# Nanobody substitutions against ribosomal RNA small subunit methyltransferase G

The starting design is a 120-residue nanobody (VHH) that sits across helices and loops of ribosomal RNA small subunit methyltransferase G from Leptospira borgpetersenii serovar Hardjo-bovis. All structures and binding outcomes here are computed, not measured.

Target sequence: MQDPEKFSIESIKERLKERFPKEMDEIIYFFDLELICKFTLFLKEKNEVGGFFSKRDSMEILDRHVLESIYHVYRITKKIGSWKGIQLGDAGTGPGIPGFFFRCLKAYPVVVLIDSQKRKLSHTESFVRSNRITDLKFQFIRTEESKLSLNYVVSRGFIPYPYSVEAVSNLIKIGGTYVPFLGKHDIDVKLEEKVLSYSGFRLESSEDLSSLEFLGMRHIKFLKKISSPRHGYPRTWKDISKESKSGNGKDRID

Starting nanobody: QVQLQESGGGLVQPGGSLRLSCAASGFTFSSHDMNWVRQAPEKGLEWVSAIFKENDNAYYKDSVKGRFTVSRDNAKNTLYLQMNSLKPEDAAQYYCAKPVFSDSRLTWYRGQGTQVTVSS

Folding the sequences together gives this model.
Amino acid sequence: MQDPEKFSIESIKERLKERFPKEMDEIIYFFDLELICKFTLFLKEKNEVGGFFSKRDSMEILDRHVLESIYHVYRITKKIGSWKGIQLGDAGTGPGIPGFFFRCLKAYPVVVLIDSQKRKLSHTESFVRSNRITDLKFQFIRTEESKLSLNYVVSRGFIPYPYSVEAVSNLIKIGGTYVPFLGKHDIDVKLEEKVLSYSGFRLESSEDLSSLEFLGMRHIKFLKKISSPRHGYPRTWKDISKESKSGNGKDRID
Amino acid sequence: QVQLQESGGGLVQPGGSLRLSCAASGFTFSSHDMNWVRQAPEKGLEWVSAIFKENDNAYYKDSVKGRFTVSRDNAKNTLYLQMNSLKPEDAAQYYCAKPVFSDSRLTWYRGQGTQVTVSS
Repeated sequence: MQDPEKFSIESIKERLKERFPKEMDEIIYFFDLELICKFTLFLKEKNEVGGFFSKRDSMEILDRHVLESIYHVYRITKKIGSWKGIQLGDAGTGPGIPGFFFRCLKAYPVVVLIDSQKRKLSHTESFVRSNRITDLKFQFIRTEESKLSLNYVVSRGFIPYPYSVEAVSNLIKIGGTYVPFLGKHDIDVKLEEKVLSYSGFRLESSEDLSSLEFLGMRHIKFLKKISSPRHGYPRTWKDISKESKSGNGKDRID
Repeated sequence: QVQLQESGGGLVQPGGSLRLSCAASGFTFSSHDMNWVRQAPEKGLEWVSAIFKENDNAYYKDSVKGRFTVSRDNAKNTLYLQMNSLKPEDAAQYYCAKPVFSDSRLTWYRGQGTQVTVSS
């Protein structure tokens, strides 16, 4: 007999209690745990047969991909208050992380998962269709080539911050917000100010996610688009990538 | 002044049905998520069901899925809970509730409640 409780909603609840004991009740209220459980099982399955994650990450899928994403989504949701009428993009989503977890909210935005690499994301698209999940859209395109105009964009493990701001700038409506998922506070402030300026963004706030310290330092920034990018921006990914390596601006996800 | 008034509780046999109602006033009902929570004797509050303002999506505690249906009528400012196939473990005081989000803890603004008793 298969053990139906080997990995279940209760497994997720127990890990939430262990990692987020104070926030557990709000997190459980905000999220569709059944959908999170289904997606976690999907990630585990595809990793076993197709190597979605590195060997280290495969051992910690629940903490490093699921719980971390849930907590980021929870903190952003509390700050915003309501996703009503909002379209949110996940730039460089891979298999749908973290973007799928916005769709796992009970009161979810319309989510667009954006990645030019089809292998992982096409499996997620099949999963979404098989489970009849609505209000979740896919773009198999480079972020800088997308013609979407979105209220919110998030990213994790994408182009290094602050250059990620330039890369997503045309995806976001004036008045919209970019929320990159970041690690250590090691950003060159002069470089940050320069990139925000030519990309048309202003830093509104920065929040440490101290409950995630078991994974290392994590923080998020809320970057509001206040104007179109300056003429000649955004540059091509090739040019952005070249400068990001020479300038040593780095956004690292451990 | 926000008021939530529950009604429709009573005594039923196992397998029976009840329909609970909650009359809401003092706030824009259609702009709020609405919930049913319950409390059995000497137990804490237990979340049962929610219906969300954005999309009228309904969510249920696992033990009541398929038996309970939450709905709302925004024109009448009324929340409903249709309870079918009732079990002894469903016996509780049922409350219509709005969530109150604190820094870290979820709490409930609720009415006086209505008693559901399930016995042979």

Numbering is sequential along each chain, not an antibody scheme. Target Tyr29 is the hub: binder Asn35 hydrogen-bonds to it, while binder Phe52, Pro99, Phe101, Leu106 and Trp108 pack around it. CDR3 lies along the target helix spanning Lys22 to Phe30, and CDR2 meets the target loops around Lys84 and Ala107. Each variant is compared with its parent, the best design so far.

## Variant 1: N55F + L106R

The calculation strongly disfavors this pair. In the parent, binder Leu106 packs against target Asp25 and Tyr29, while binder Asn55 only grazes target Lys106 and Tyr108. Arginine may suit the tyrosine ring less well than leucine, but no reliable pose emerges to show this.

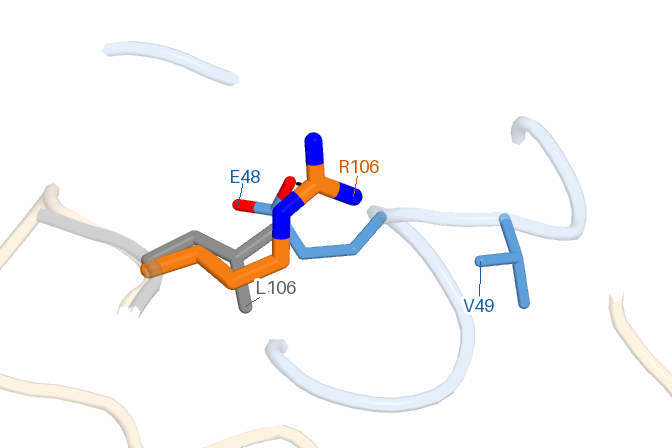
L106R near target Glu48 and Val49, with the parent overlaid on the new pose (old side chain gray, new orange, target residues blue). Dashes in these pictures mark polar contacts in a single prediction; some don't hold up in repeat predictions, and the text doesn't count them.

## Variant 2: N57Y + Y59I

By the model, this variant is far less likely to bind. The parent's Asn57 hydrogen-bonds to target Tyr108, and its Tyr59 rests on target Asp32 and Lys106, bonding to the lysine's backbone. Isoleucine has neither ring nor hydroxyl to repeat this, and the new placement is uncertain.

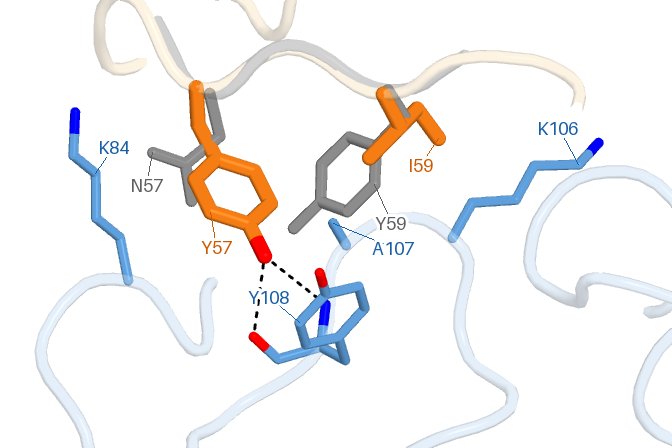
N57Y + Y59I with target Lys84, Lys106, Ala107 and Tyr108, parent overlaid.

## Variant 3: N57F + P99I

The modelled interface deteriorates sharply, leaving no dependable pose. Phenylalanine cannot supply the hydrogen bond from binder Asn57 to target Tyr108. Replacing binder Pro99 may also loosen the start of CDR3 where it meets target Tyr29.

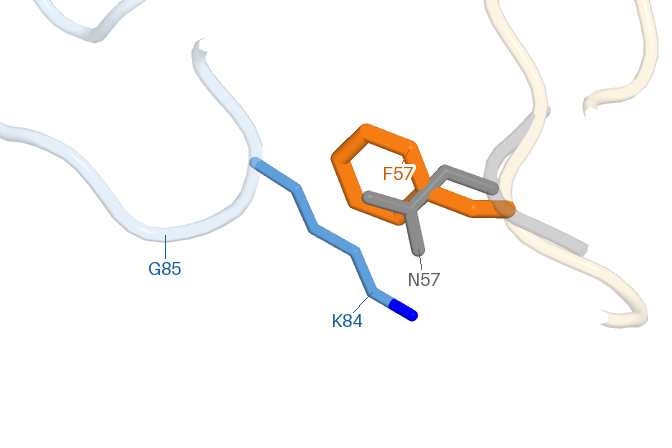
N57F near target Lys84 and Gly85, parent overlaid.

## Variant 4: Y59L + R105S

This pair is heavily disfavored by the calculation, and its pose is unreliable. Leucine cannot reproduce the bond from binder Tyr59 to the backbone of target Lys106. Binder Arg105 only brushes target Glu26, though its charge may still matter.

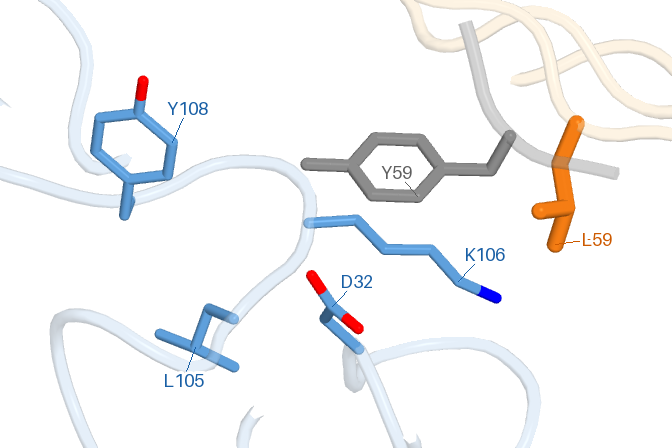
Y59L with target Asp32, Leu105, Lys106 and Tyr108.

## Variant 5: E54Q + S104G

The modelled interface improves, and this variant becomes the parent. Binder Glu54 hydrogen-bonds to target Ser82 and leans on Lys84. Its replacement, Gln54, packs against target Trp83, Lys84 and Ala107 and bonds to the backbones of Lys84 and Tyr108. An amide can donate hydrogen bonds where a carboxylate cannot, which may suit these loops.

Binder Gly104 trades the serine's packing on target Lys22 for several glancing contacts. The effects of the two substitutions cannot be separated.

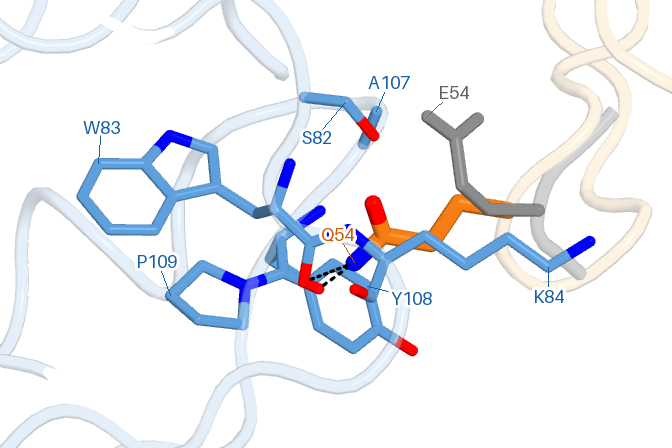
E54Q among target Ser82, Trp83, Lys84, Ala107, Tyr108 and Pro109.

## Variant 6: A50D + P99M

Binding is much less likely, by the model, and no pose is trustworthy. The parent's Ala50 skims target Tyr29 and its Pro99 packs against it. Aspartate may bury a charge beside the ring, while methionine exchanges a compact, rigid contact for a flexible chain.

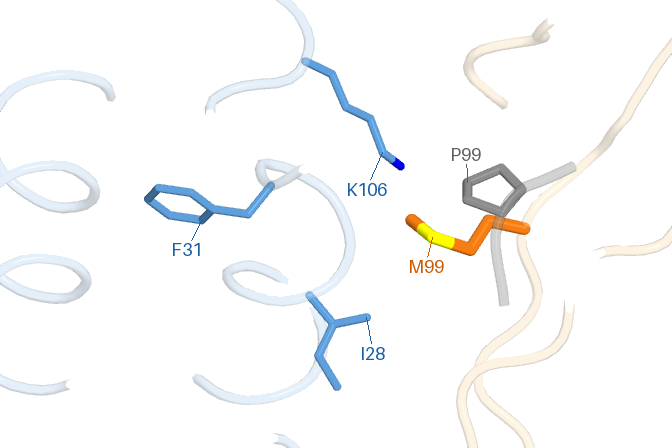
P99M near target Ile28, Phe31 and Lys106, parent overlaid.

## Variant 7: D56G + R105P

The calculation disfavors this variant. Binder position 56 has no lasting contact before or after. Binder Pro105 keeps a faint touch on target Lys22 but loses that on Glu26, and binder Asp103 gains a salt bridge to target Lys78. These contacts do not explain the decline.

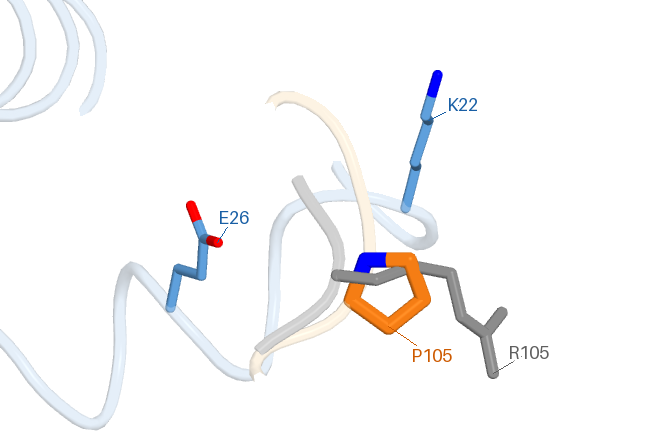
R105P with target Lys22 and Glu26.

## Variant 8: S102G + R105Y

Here the modelled interface deteriorates severely. The parent's Ser102 bonds through its backbone to target Glu26 and Lys78. Glycine keeps those atoms but may hold them less steadily, and tyrosine removes a positive charge near target Glu26. Without a credible pose, both explanations are tentative.

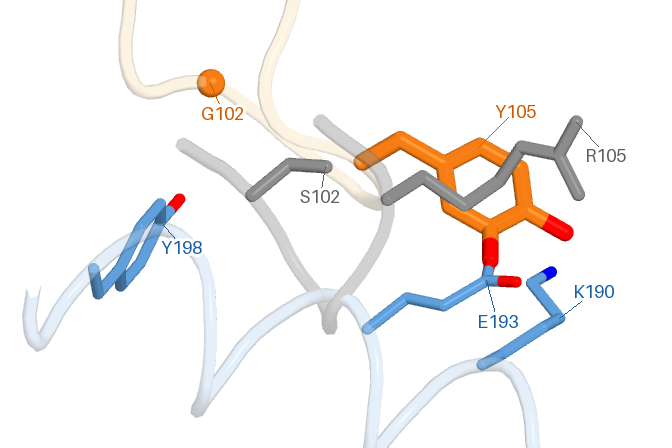
S102G + R105Y near target Lys190, Glu193 and Tyr198, parent overlaid.

## Variant 9: Q54E + W108F

This variant is less likely to bind, by the model. Binder Glu54 returns to target Ser82, giving up the glutamine's backbone bonds and its contact with target Trp83. Binder Phe108, smaller than tryptophan, no longer holds target Tyr29, and the salt bridge from binder Lys65 to target Glu34 disappears. Either substitution could be responsible.

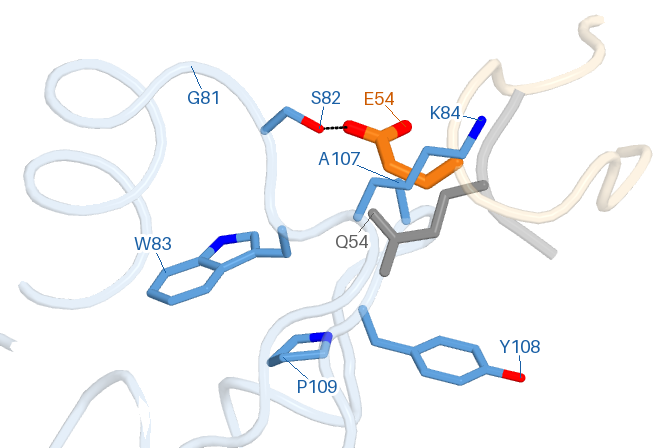
Q54E between target residues Gly81 to Lys84 and Ala107 to Pro109.

## Variant 10: N35Y + Y59D

The calculation strongly disfavors this pair and cannot place it reliably. Binder Asn35 both packs and hydrogen-bonds with target Tyr29, so a bulky tyrosine may crowd the site. Aspartate at binder position 59 removes a ring and could repel target Asp32.

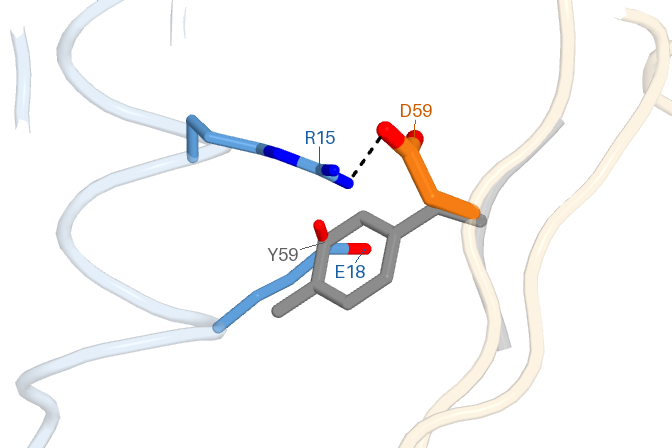
Y59D near target Arg15 and Glu18, parent overlaid.

## Variant 11: D33E + R105S

The model makes binding far less likely, with no settled pose. Binder Asp33 and Arg105 only graze target Tyr29 and the Lys22 and Glu26 pair, respectively, so direct contacts do not account for so large a loss.

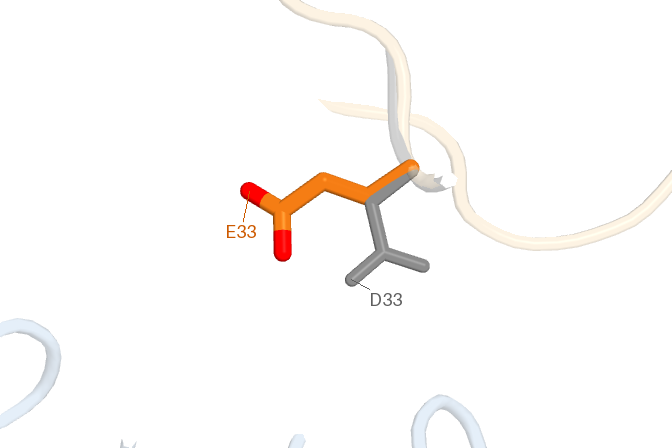
D33E, parent overlaid, with no target residue close enough to draw.

## Variant 12: Y59Q + P99I

The modelled interface deteriorates greatly, and the placement is doubtful. Two binder rings go at once: Tyr59 from target Asp32 and Lys106, and Pro99 from target Tyr29. Glutamine can still hydrogen-bond but probably cannot match the flat packing surface of tyrosine.

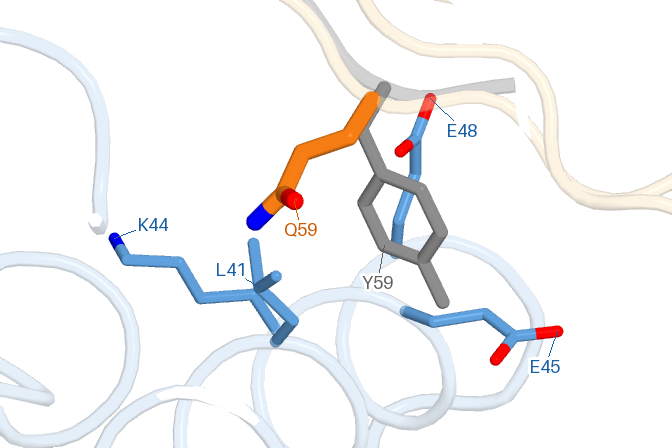
Y59Q near target Leu41, Lys44, Glu45 and Glu48, parent overlaid.

## Variant 13: F52K + S102A

This combination is strongly disfavored by the calculation and yields no convincing pose. Binder Phe52 bridges target Tyr29, Lys106 and Ala107, so lysine would remove aromatic packing and bring like charges together. Alanine might also disturb the backbone bonds of binder position 102.

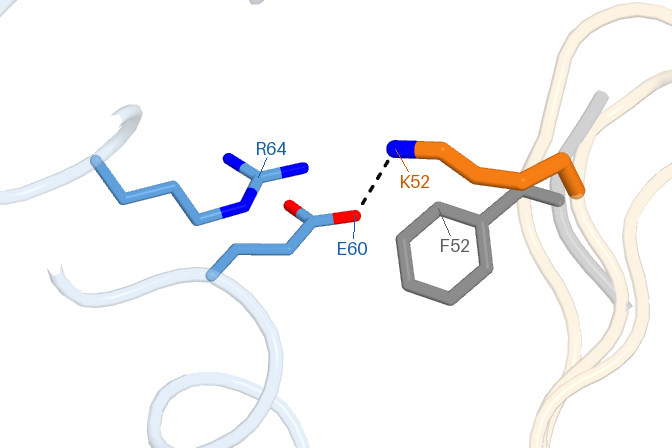
F52K near target Glu60 and Arg64, parent overlaid.

## Variant 14: S31D + K53W

The calculation favors this pair, and both substitutions carry forward. Binder Ser31 has no stable contact, whereas Asp31 packs and forms a salt bridge with target Lys84. Binder Lys53 barely reaches target Ser82, whereas the tryptophan covers target Trp83, Lys84 and Ala107. Complementary charge and a broad ring plausibly both help.

Elsewhere, binder Asp103 gains a salt bridge to target Lys22, and binder Gln54 packs against target Tyr108. In exchange, binder Tyr59 loses its hydrogen bond and its contact with target Asp32, and binder Lys65 loses its salt bridge.

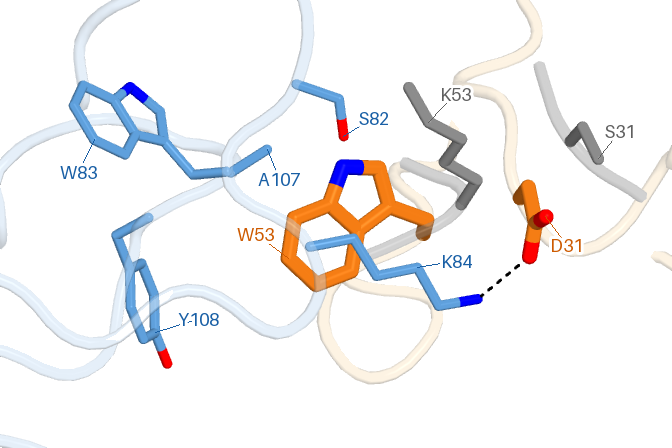
S31D + K53W with target Ser82, Trp83, Lys84, Ala107 and Tyr108.

## Variant 15: Q54V + L106I

By the model, this variant is more likely to bind, and it becomes the parent. Binder Val54 keeps the packing on target Ala107 and Tyr108 without the glutamine's hydrogen bond, while binder Asn55 now bonds to that tyrosine. With binder Trp53 alongside, a compact nonpolar residue may be enough.

Binder Ile106 retains target Asp25 and Tyr29 and adds Glu26. Binder Gly104 gains a backbone-to-backbone bond with target Glu26, although binder Asp103 loses its salt bridge. Neither substitution can be credited alone.

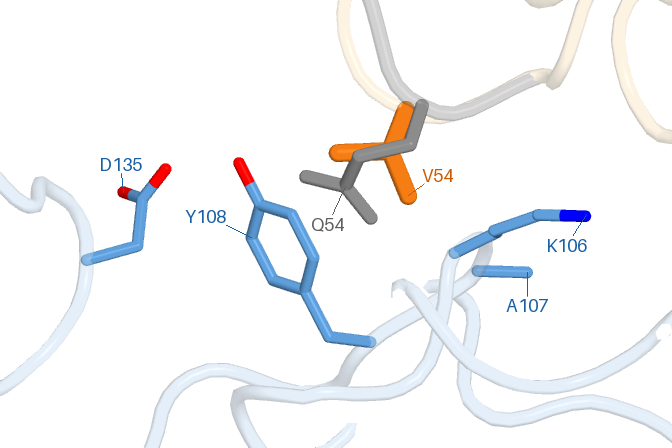
Q54V with target Lys106, Ala107, Tyr108 and Asp135.

## Variant 16: W53K + V54D

The modelled interface deteriorates steeply. Binder Lys53 only skims target Gly81, Ser82 and Lys84, forfeiting the tryptophan's packing. Binder Asp54 leaves target Tyr108 for Ser82 and Lys84, while binder Ser30 and Asp31 lose their hydrogen bond and salt bridge to that lysine. The new contacts apparently cannot compensate.

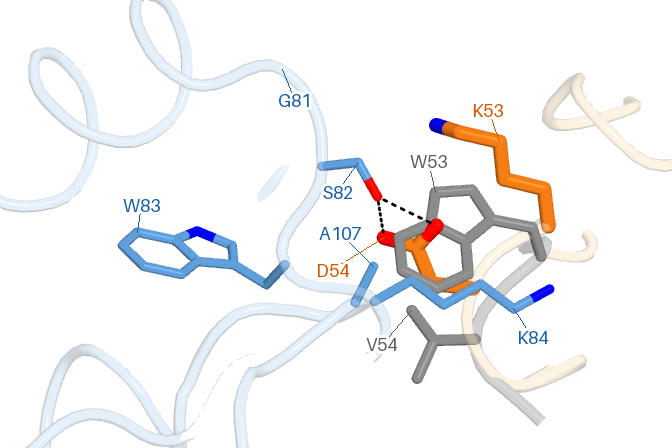
W53K + V54D with target Gly81 to Lys84 and Ala107, parent overlaid.

## Variant 17: W53K + V54E

The calculation heavily disfavors this pair. Binder Lys53 again makes only slight contact. Binder Glu54 bonds to target Ser82 and the Trp83 backbone, and binder Asn57 to target Tyr108. However, binder Asp31 stops packing on target Lys84, and binder Ser102 loses its bond to target Lys78. Extra hydrogen bonds seem a poor trade for the nonpolar packing.

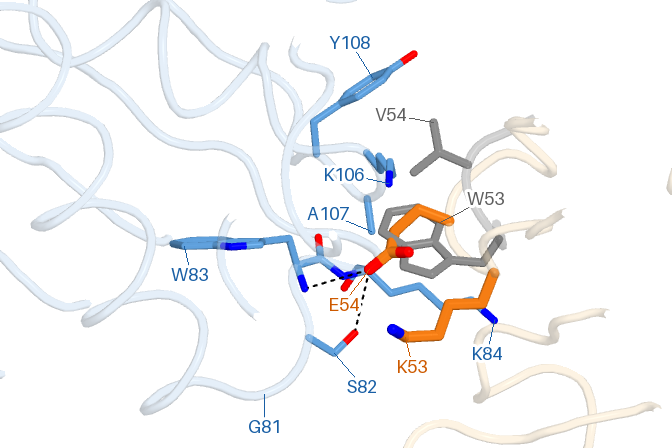
W53K + V54E with target Gly81 to Lys84 and Lys106 to Tyr108.

## The final design and what this target wants

Variant 15 is the best overall, carrying S31D + K53W + E54V + S104G + L106I relative to the start. The calculation favors it by a wide margin over the starting design and predicts its interface with confidence.

Final nanobody: QVQLQESGGGLVQPGGSLRLSCAASGFTFSDHDMNWVRQAPEKGLEWVSAIFWVNDNAYYKDSVKGRFTVSRDNAKNTLYLQMNSLKPEDAAQYYCAKPVFSDGRITWYRGQGTQVTVSS

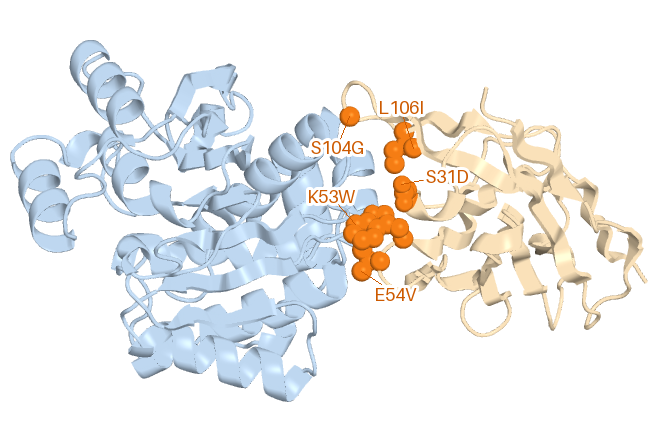
The final complex, with the target pale blue, the binder pale orange and side chains that differ from the start as orange spheres.

The predictions favor a snug enclosure of target Tyr29: a small hydrogen-bonding Asn35 on the binder, with the nonpolar Phe52, Pro99, Phe101, Ile106 and Trp108. For the target loops around Lys84 and Ala107, they favor an acid at binder position 31, a large aromatic at 53 and an uncharged residue such as valine at 54. Binder Ser102 and Gly104 offer backbone bonds to target Glu26, and binder Tyr59 rests on target Lys106.

The predictions argue against a positive charge at binder position 52 or 106, lysine at 53 combined with an acid at 54, and replacement of binder Asn57, Tyr59, Pro99 or even the lightly engaged Arg105. Every variant changes two residues, so these preferences for single positions remain inferences.